A binder for this site on the DSBA-like thioredoxin domain protein from Jeotgalicoccus faced a mixed surface. Aromatic and aliphatic side chains lay beside loops with exposed backbone, so it had to cover greasy patches without stranding polar groups. All structures and binding effects here were computed, not measured in a laboratory.

Target: MDVEVYLDTSCPFCYIGKRNLETALKEFGEDKFNVIYKSFELDNQAEKYPTKSLYETLAMRYNSTEEAVKENNKPLISNAKKIGITLNLDNIVPSNTRDAHRLIKYAAETGHEHDVLEALYYAHFTENKNLADFETLVEIASNNGLDANKTRVMLKDASIYTEEVIADENYAYVLGIQGVPFFIFNKTHALNGARESQHYIDAILQASGDEK

Starting binder: RFFFRFFEFDEKQQEALKKFLEGMSEEEKKRFMKRMKEQAKIYKNFFRNNDDDDDDEEFVDGFLAGLGIVYAYFSGNEDGSEFALEVLEIFFR

Structure prediction before any mutation:
Amino acid sequence: MDVEVYLDTSCPFCYIGKRNLETALKEFGEDKFNVIYKSFELDNQAEKYPTKSLYETLAMRYNSTEEAVKENNKPLISNAKKIGITLNLDNIVPSNTRDAHRLIKYAAETGHEHDVLEALYYAHFTENKNLADFETLVEIASNNGLDANKTRVMLKDASIYTEEVIADENYAYVLGIQGVPFFIFNKTHALNGARESQHYIDAILQASGDEK
Amino acid sequence: RFFFRFFEFDEKQQEALKKFLEGMSEEEKKRFMKRMKEQAKIYKNFFRNNDDDDDDEEFVDGFLAGLGIVYAYFSGNEDGSEFALEVLEIFFR
């Protein structure tokens, strides 16, 4: 069964949803699924080296205060902790995600996209590294089965994998996918957003039943 | 929970989408039209089977807006008109 996942590396709900999807896939045997990551950029105008905090960025975006944003994120942090995800939101670097998505596309050529994506989420949310920094991306890639020098060459040439990222986003526009995470099961069923693992289990059963 | 894209679909993005559609081979167009029909069936199920999420309307409305753009681009021939009717029939039987 193909499972398409539209996601962004800056999105904490994408990290949670990916983890809960993986829990659901284990119920059926992970080898029965082909998980395909599709690029989605929440903010394609984000700076590579931002000077504002995540809370300041979100407060400006939603016409709110940093205090309100921080308070509203406390349930998210506590719920993530329950599934083994540490969200260190105070020191997030809210940088541009284009090159992280290009890296995921590159990793997919050799079947390393799953490990690379997990490492990108950990680096961003738990270690608070800057995912727009090329040497940070090279380190993540080399720790997850990719050649450091080839990765650096790929990143330095902005034309490589940029069209593939944009194509995913063009598909998202015409398919009505306006937010992430968005999960498509066997092109017959979908779930929007991070859900409890049981919801993904139910979607898999429905998508399998329609084939029968 | 999910996050929406922070940008409206503006004139520059419409031009980029137009160039994307223009760059398709006939085989790519056939696969693309098939994919849009599959997505229409997914969104039809949102109305019938997935009634616990008020945000479902945002995704359906986005799809209909995207369909309108694709139809306007493809409406210069019979294939484009037939495609749009097939997608609408999925929604309305």

The 93-residue binder, the first lead, met the target through an N-terminal loop and three helices.

## Mutant 1

Carrying Q39H/G62N/V70T, the binder was predicted to bind far more weakly than the starting design. Its Gln39 and Val70 had rested against the target's Leu175 and Val174, while Gly62 grazed the surface. No reliable pose emerged, so added polarity and crowding were only possible causes.

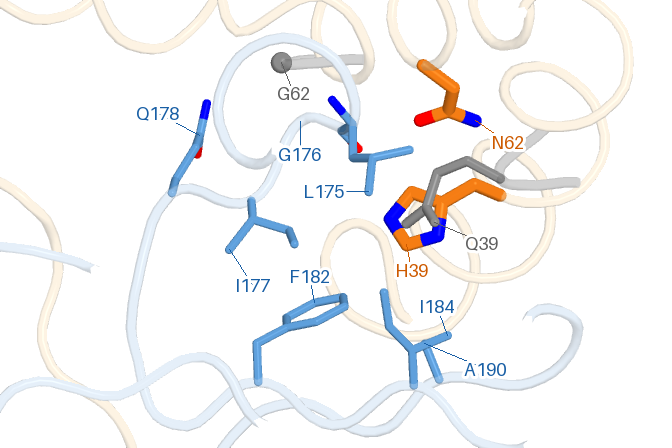
Q39H and G62N near the target's Leu175 to Gln178, with old side chains gray, new ones orange and target residues blue. These views use one predicted model apiece and draw its polar contacts as dashes; the description keeps to bonds found in a majority of the models.

## Mutant 2

Introducing D56L left predicted affinity about the same, and the lead stood. The binder's Asp56 had hydrogen-bonded to the target's Asn192, whereas leucine found no steady partner. That bond appeared dispensable, perhaps because water could replace it.

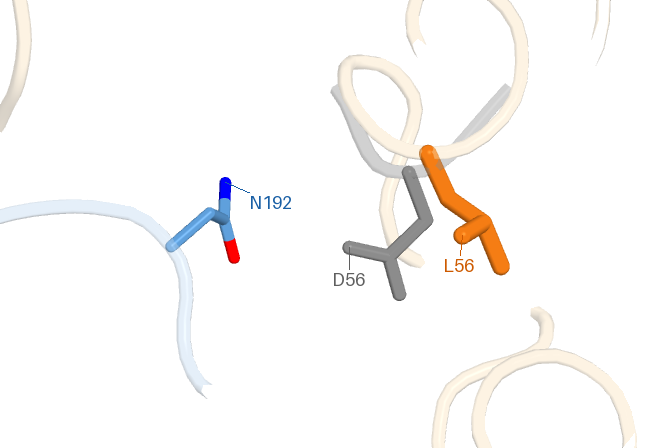
D56L beside the target's Asn192.

## Mutant 3

Once R1S/R5F was introduced, the modelled binder held the target more loosely. Its Arg1 and Arg5 had paired backbones with the target's Ala194 and Gln178, and Arg5 also hydrogen-bonded to the target's Ile177 backbone. Without a dependable pose, neither mutation could be singled out.

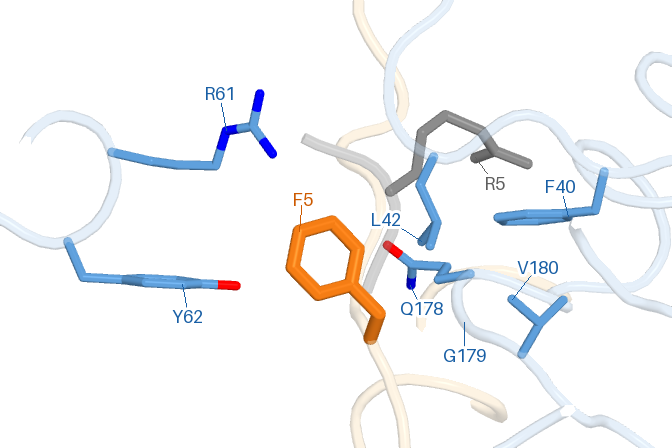
R5F laid onto the earlier pose, near the target's Phe40, Leu42 and Gln178.

## Mutant 4

With F46W, predicted binding was enhanced, and this mutant became the current lead. Tryptophan kept phenylalanine's contacts with the target's Phe182 and Ala190 and also reached Asn192, while the binder's Tyr43 gained contact with that same Phe182. The larger ring probably covered this patch more fully.

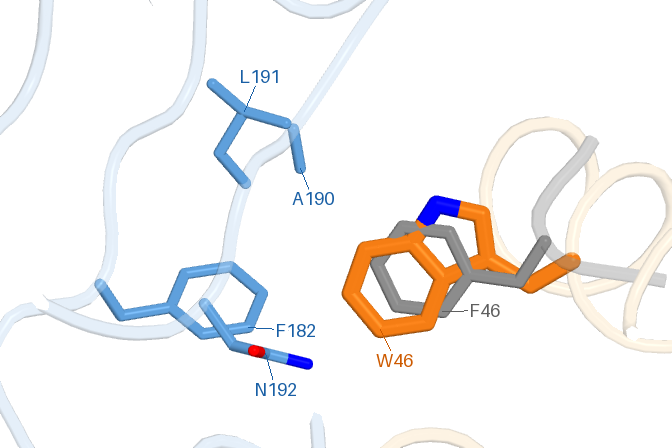
F46W with the target's Phe182, Ala190 and Asn192.

## Mutant 5

When F9W/F59S was introduced, the predicted verdict was impairment. The binder's Trp9 still touched the target's Tyr173. Its Ser59, however, traded broad packing against the target's Ile177 to Gly179, Phe182 and Asn192 for a hydrogen bond to the Gly176 backbone. Lost packing was the likelier cause, though it was not tested alone.

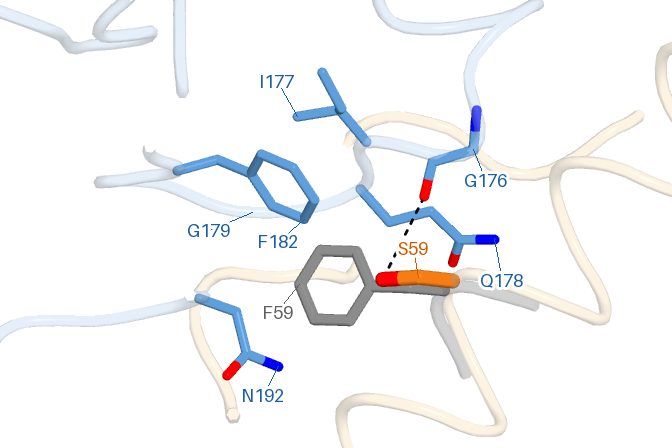
F59S among the target's Gly176 to Gly179, Phe182 and Asn192.

## Mutant 6

Carrying F4M/F6R, the binder roughly matched the current lead in predicted affinity and did not replace it. Its Met4 kept contact with the target's Gln178. Its Arg6 gained a salt bridge to the target's Asp43, but lost packing on Leu42 and approached the like-charged Arg61. These effects may have cancelled.

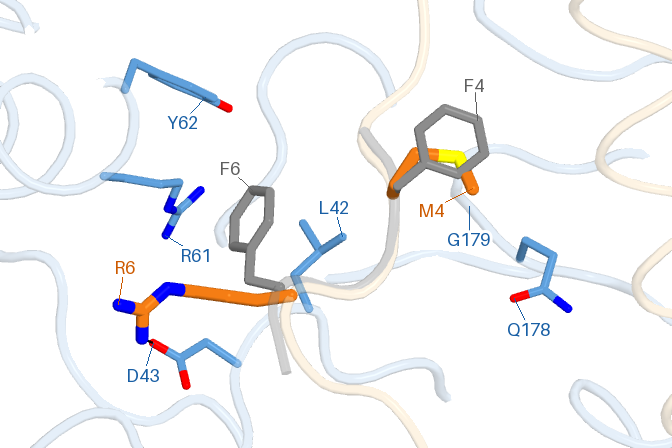
F4M and F6R near the target's Leu42, Asp43, Arg61 and Gln178.

## Mutant 7

Introducing R5Y lowered predicted affinity. Tyrosine abandoned arginine's contacts with the target's Phe40, Ile177 and Gln178, settling against Cys11, Pro12, Phe13 and Leu42 and pairing backbones with Val180. The binder's Phe3 had occupied much of that site, so the loop had apparently slid along, exchanging one ring for another while giving up arginine's bonds.

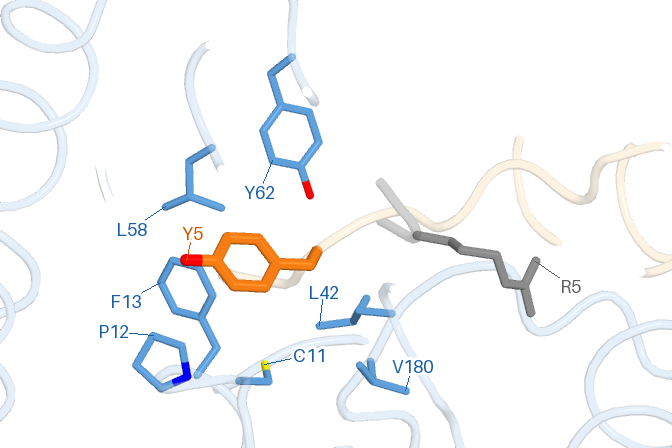
R5Y near the target's Cys11 to Phe13, Leu42 and Val180, with the old binder laid onto the new pose.

## Mutant 8

Once R1S/F7L/F20I was introduced, the binder was expected to bind more loosely. Its Ser1 kept the backbone bond to the target's Ala194 but left Phe13. Its Leu7 exchanged the target's Leu42 to Asn44 for Gln45, and its Ile20 retained the target's Ala167 but lost Asn170 and Tyr171. The smaller side chains plausibly covered too little.

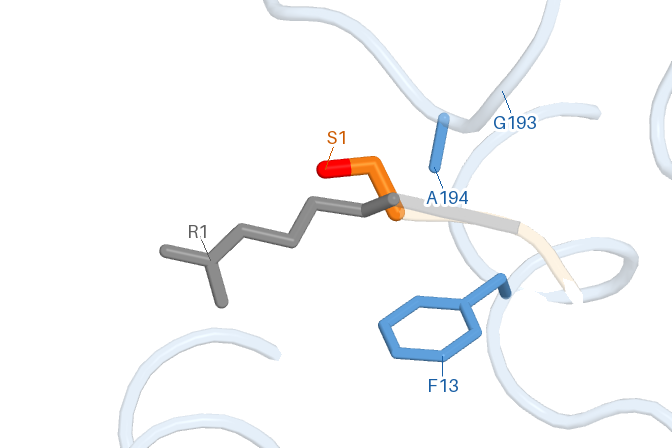
R1S with the target's Phe13, Gly193 and Ala194.

## Mutant 9

With F3L/F32Y/I42T, predicted binding was sharply diminished, and no trustworthy pose remained. The binder's Phe3 had contacted the target's Pro12, Phe13 and Leu42, its Phe32 the target's Tyr171 and Val174, and its Ile42 the target's Thr188 to Ala190. Shrinking or adding hydroxyls to these nonpolar side chains may have weakened several anchors together.

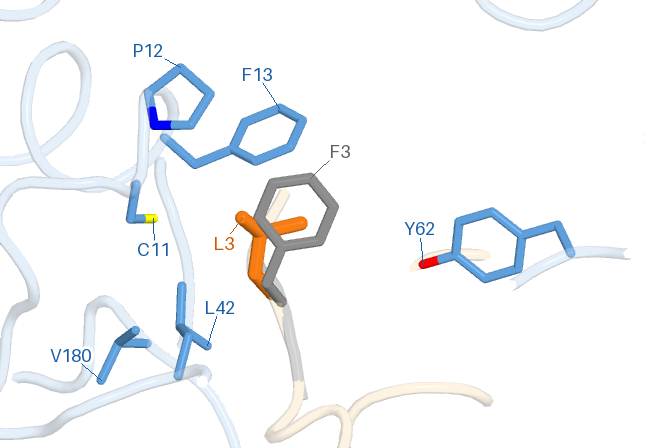
F3L near the target's Pro12, Phe13 and Leu42.

## Mutant 10

When F9N/R35Q was introduced, the computed verdict was weaker binding. The binder's Asn9 lost phenylalanine's contact with the target's Tyr173, although its Gln13 picked that residue up. Its Gln35 kept the target's Leu175 but no longer reached Lys187. Either loss of packing could have mattered.

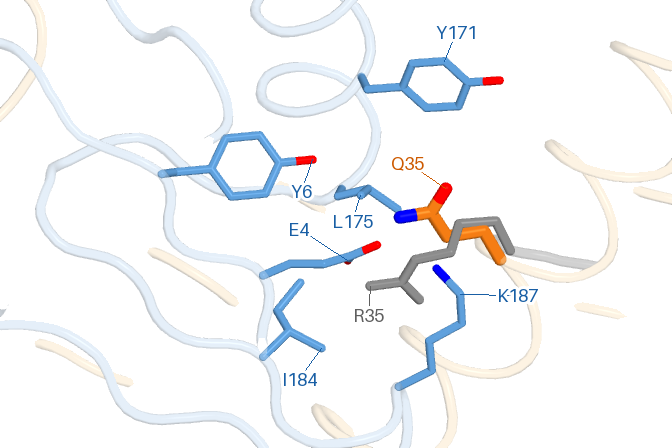
R35Q near the target's Glu4, Leu175 and Lys187.

## Mutant 11

Carrying R5Y/F32M/D56N, the binder formed a stronger predicted interaction and became the current lead. Its Tyr5 again took the site by the target's Pro12 and Phe13. Its Met32 preserved packing on the target's Tyr171 and Val174, while its Asn56 only brushed the target's Asn192.

Since R5Y alone had hurt, the accompanying mutations evidently mattered. Flexible methionine or the removed charge might have accommodated the shifted loop, but the contacts did not settle this.

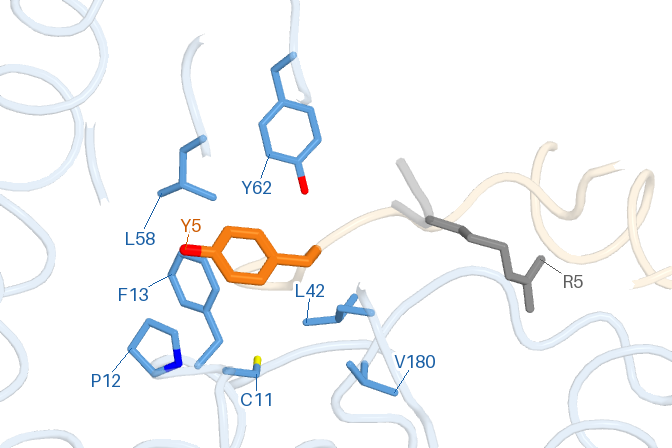
R5Y against the target's Cys11 to Phe13, Leu42 and Val180, with the old binder laid onto the new pose.

## Mutant 12

Introducing E38W reduced predicted affinity. Like the binder's Glu38 before it, tryptophan lay against the target's Lys187. Losing a negative charge near lysine may have been costly, although no salt bridge had been seen.

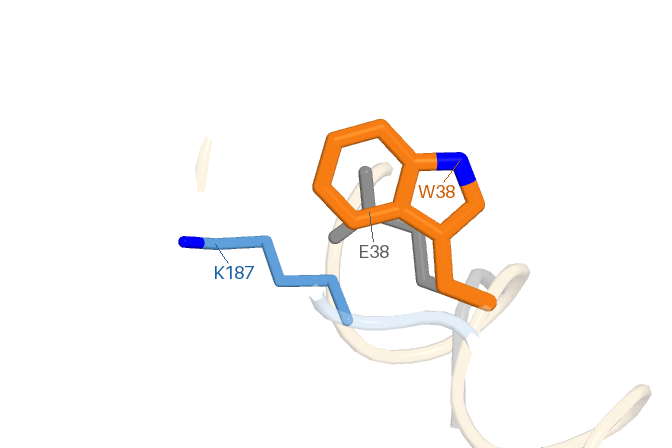
E38W beside the target's Lys187.

## Mutant 13

Once F20L/F59M was introduced, modelled binding became far looser, with no convincing pose. The binder's Phe20 had covered the target's Ala167, Asn170 and Tyr171, and its Phe59 the patch around the target's Ile177 and Phe182. Both replacements were hydrophobic, suggesting that ring size or shape mattered at one or both positions.

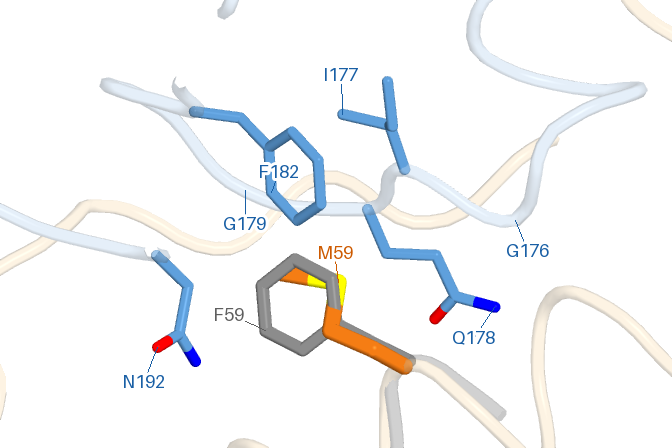
F59M near the target's Ile177, Gln178, Phe182 and Asn192.

## Mutant 14

With Y5N/F20Y/W46R, predicted binding was greatly diminished. The binder lost its rings against the target's Phe13 and Phe182, and gained a hydroxyl on the ring facing the target's Tyr171. Polar groups probably suited these patches poorly, but the pose was too uncertain to apportion blame.

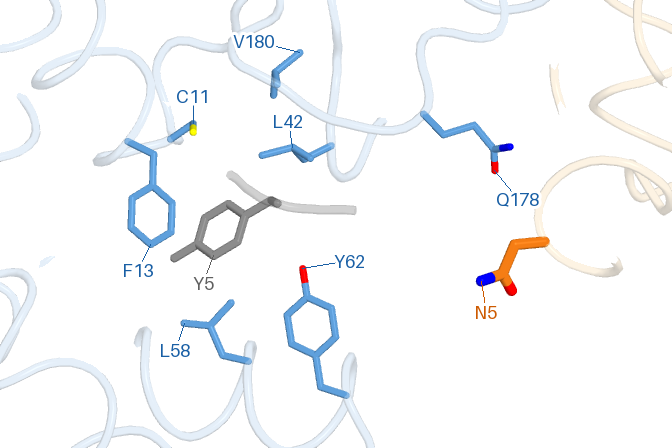
Y5N laid onto the earlier pose, near the target's Cys11, Phe13 and Leu42.

## Mutant 15

When F2N/F6R was introduced, the predicted verdict was improvement, giving a new lead. The binder's Phe2 had leaned on the target's Arg195, whereas Asn2 only skimmed that region. Position 6 barely met the target before or after, and arginine lacked the salt bridge seen in mutant 6. No new contact explained the gain, though replacing two underused greasy rings with polar groups may have helped.

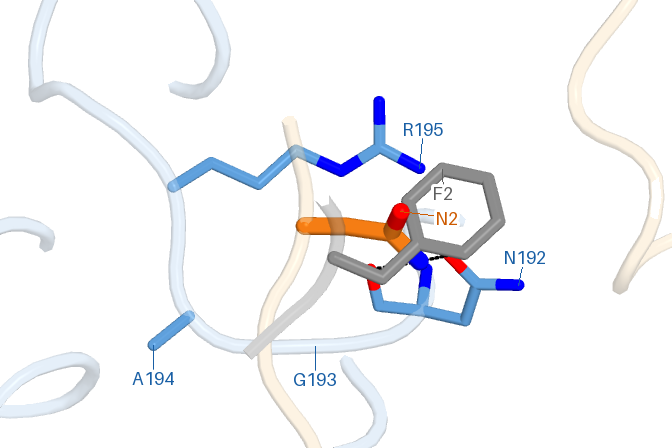
F2N near the target's Asn192 to Arg195.

## What the predictions favored

The best design carried F2N/R5Y/F6R/F32M/F46W/D56N and was predicted to bind far better than the start, with a confidently modelled interface.

Final binder: RNFFYRFEFDEKQQEALKKFLEGMSEEEKKRMMKRMKEQAKIYKNWFRNNDDDDDNEEFVDGFLAGLGIVYAYFSGNEDGSEFALEVLEIFFR

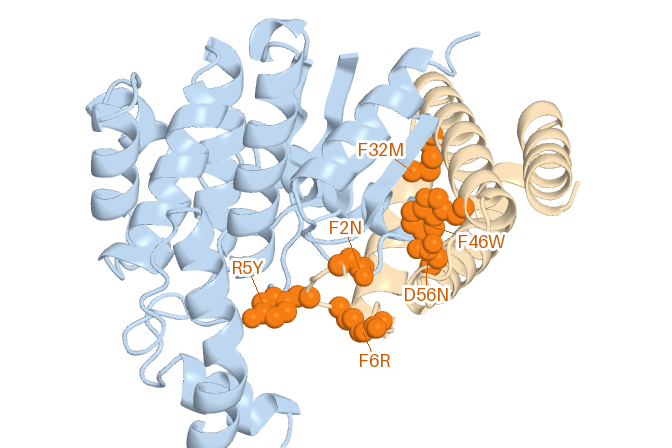
The final complex, with the target pale blue, the binder pale orange and side chains changed from the start as orange spheres.

The predictions favored large aromatic side chains on the target's nonpolar patches. Binder Trp46 against the target's Phe182 and Ala190 was the only gain isolated by a single mutation. Evidence from combined mutations supported keeping binder Phe59 by the target's Ile177 and Phe182, Phe20 by its Tyr171, and Phe9 by its Tyr173. Binder Met32, Ile42 and Val70 added nonpolar packing, while Arg35 bridged to the target's Glu4.

The binder's loop paired backbones with the target's Ala194, Val180 and Gln178, and held an aromatic ring by the target's Pro12 and Phe13. Tyr5 served there, but was favored only alongside F32M/D56N.

Polar residues suited the lightly engaged binder positions 2, 6 and 56. The predictions argued against tryptophan in place of Glu38, and against shrinking several packing residues at once or making them polar.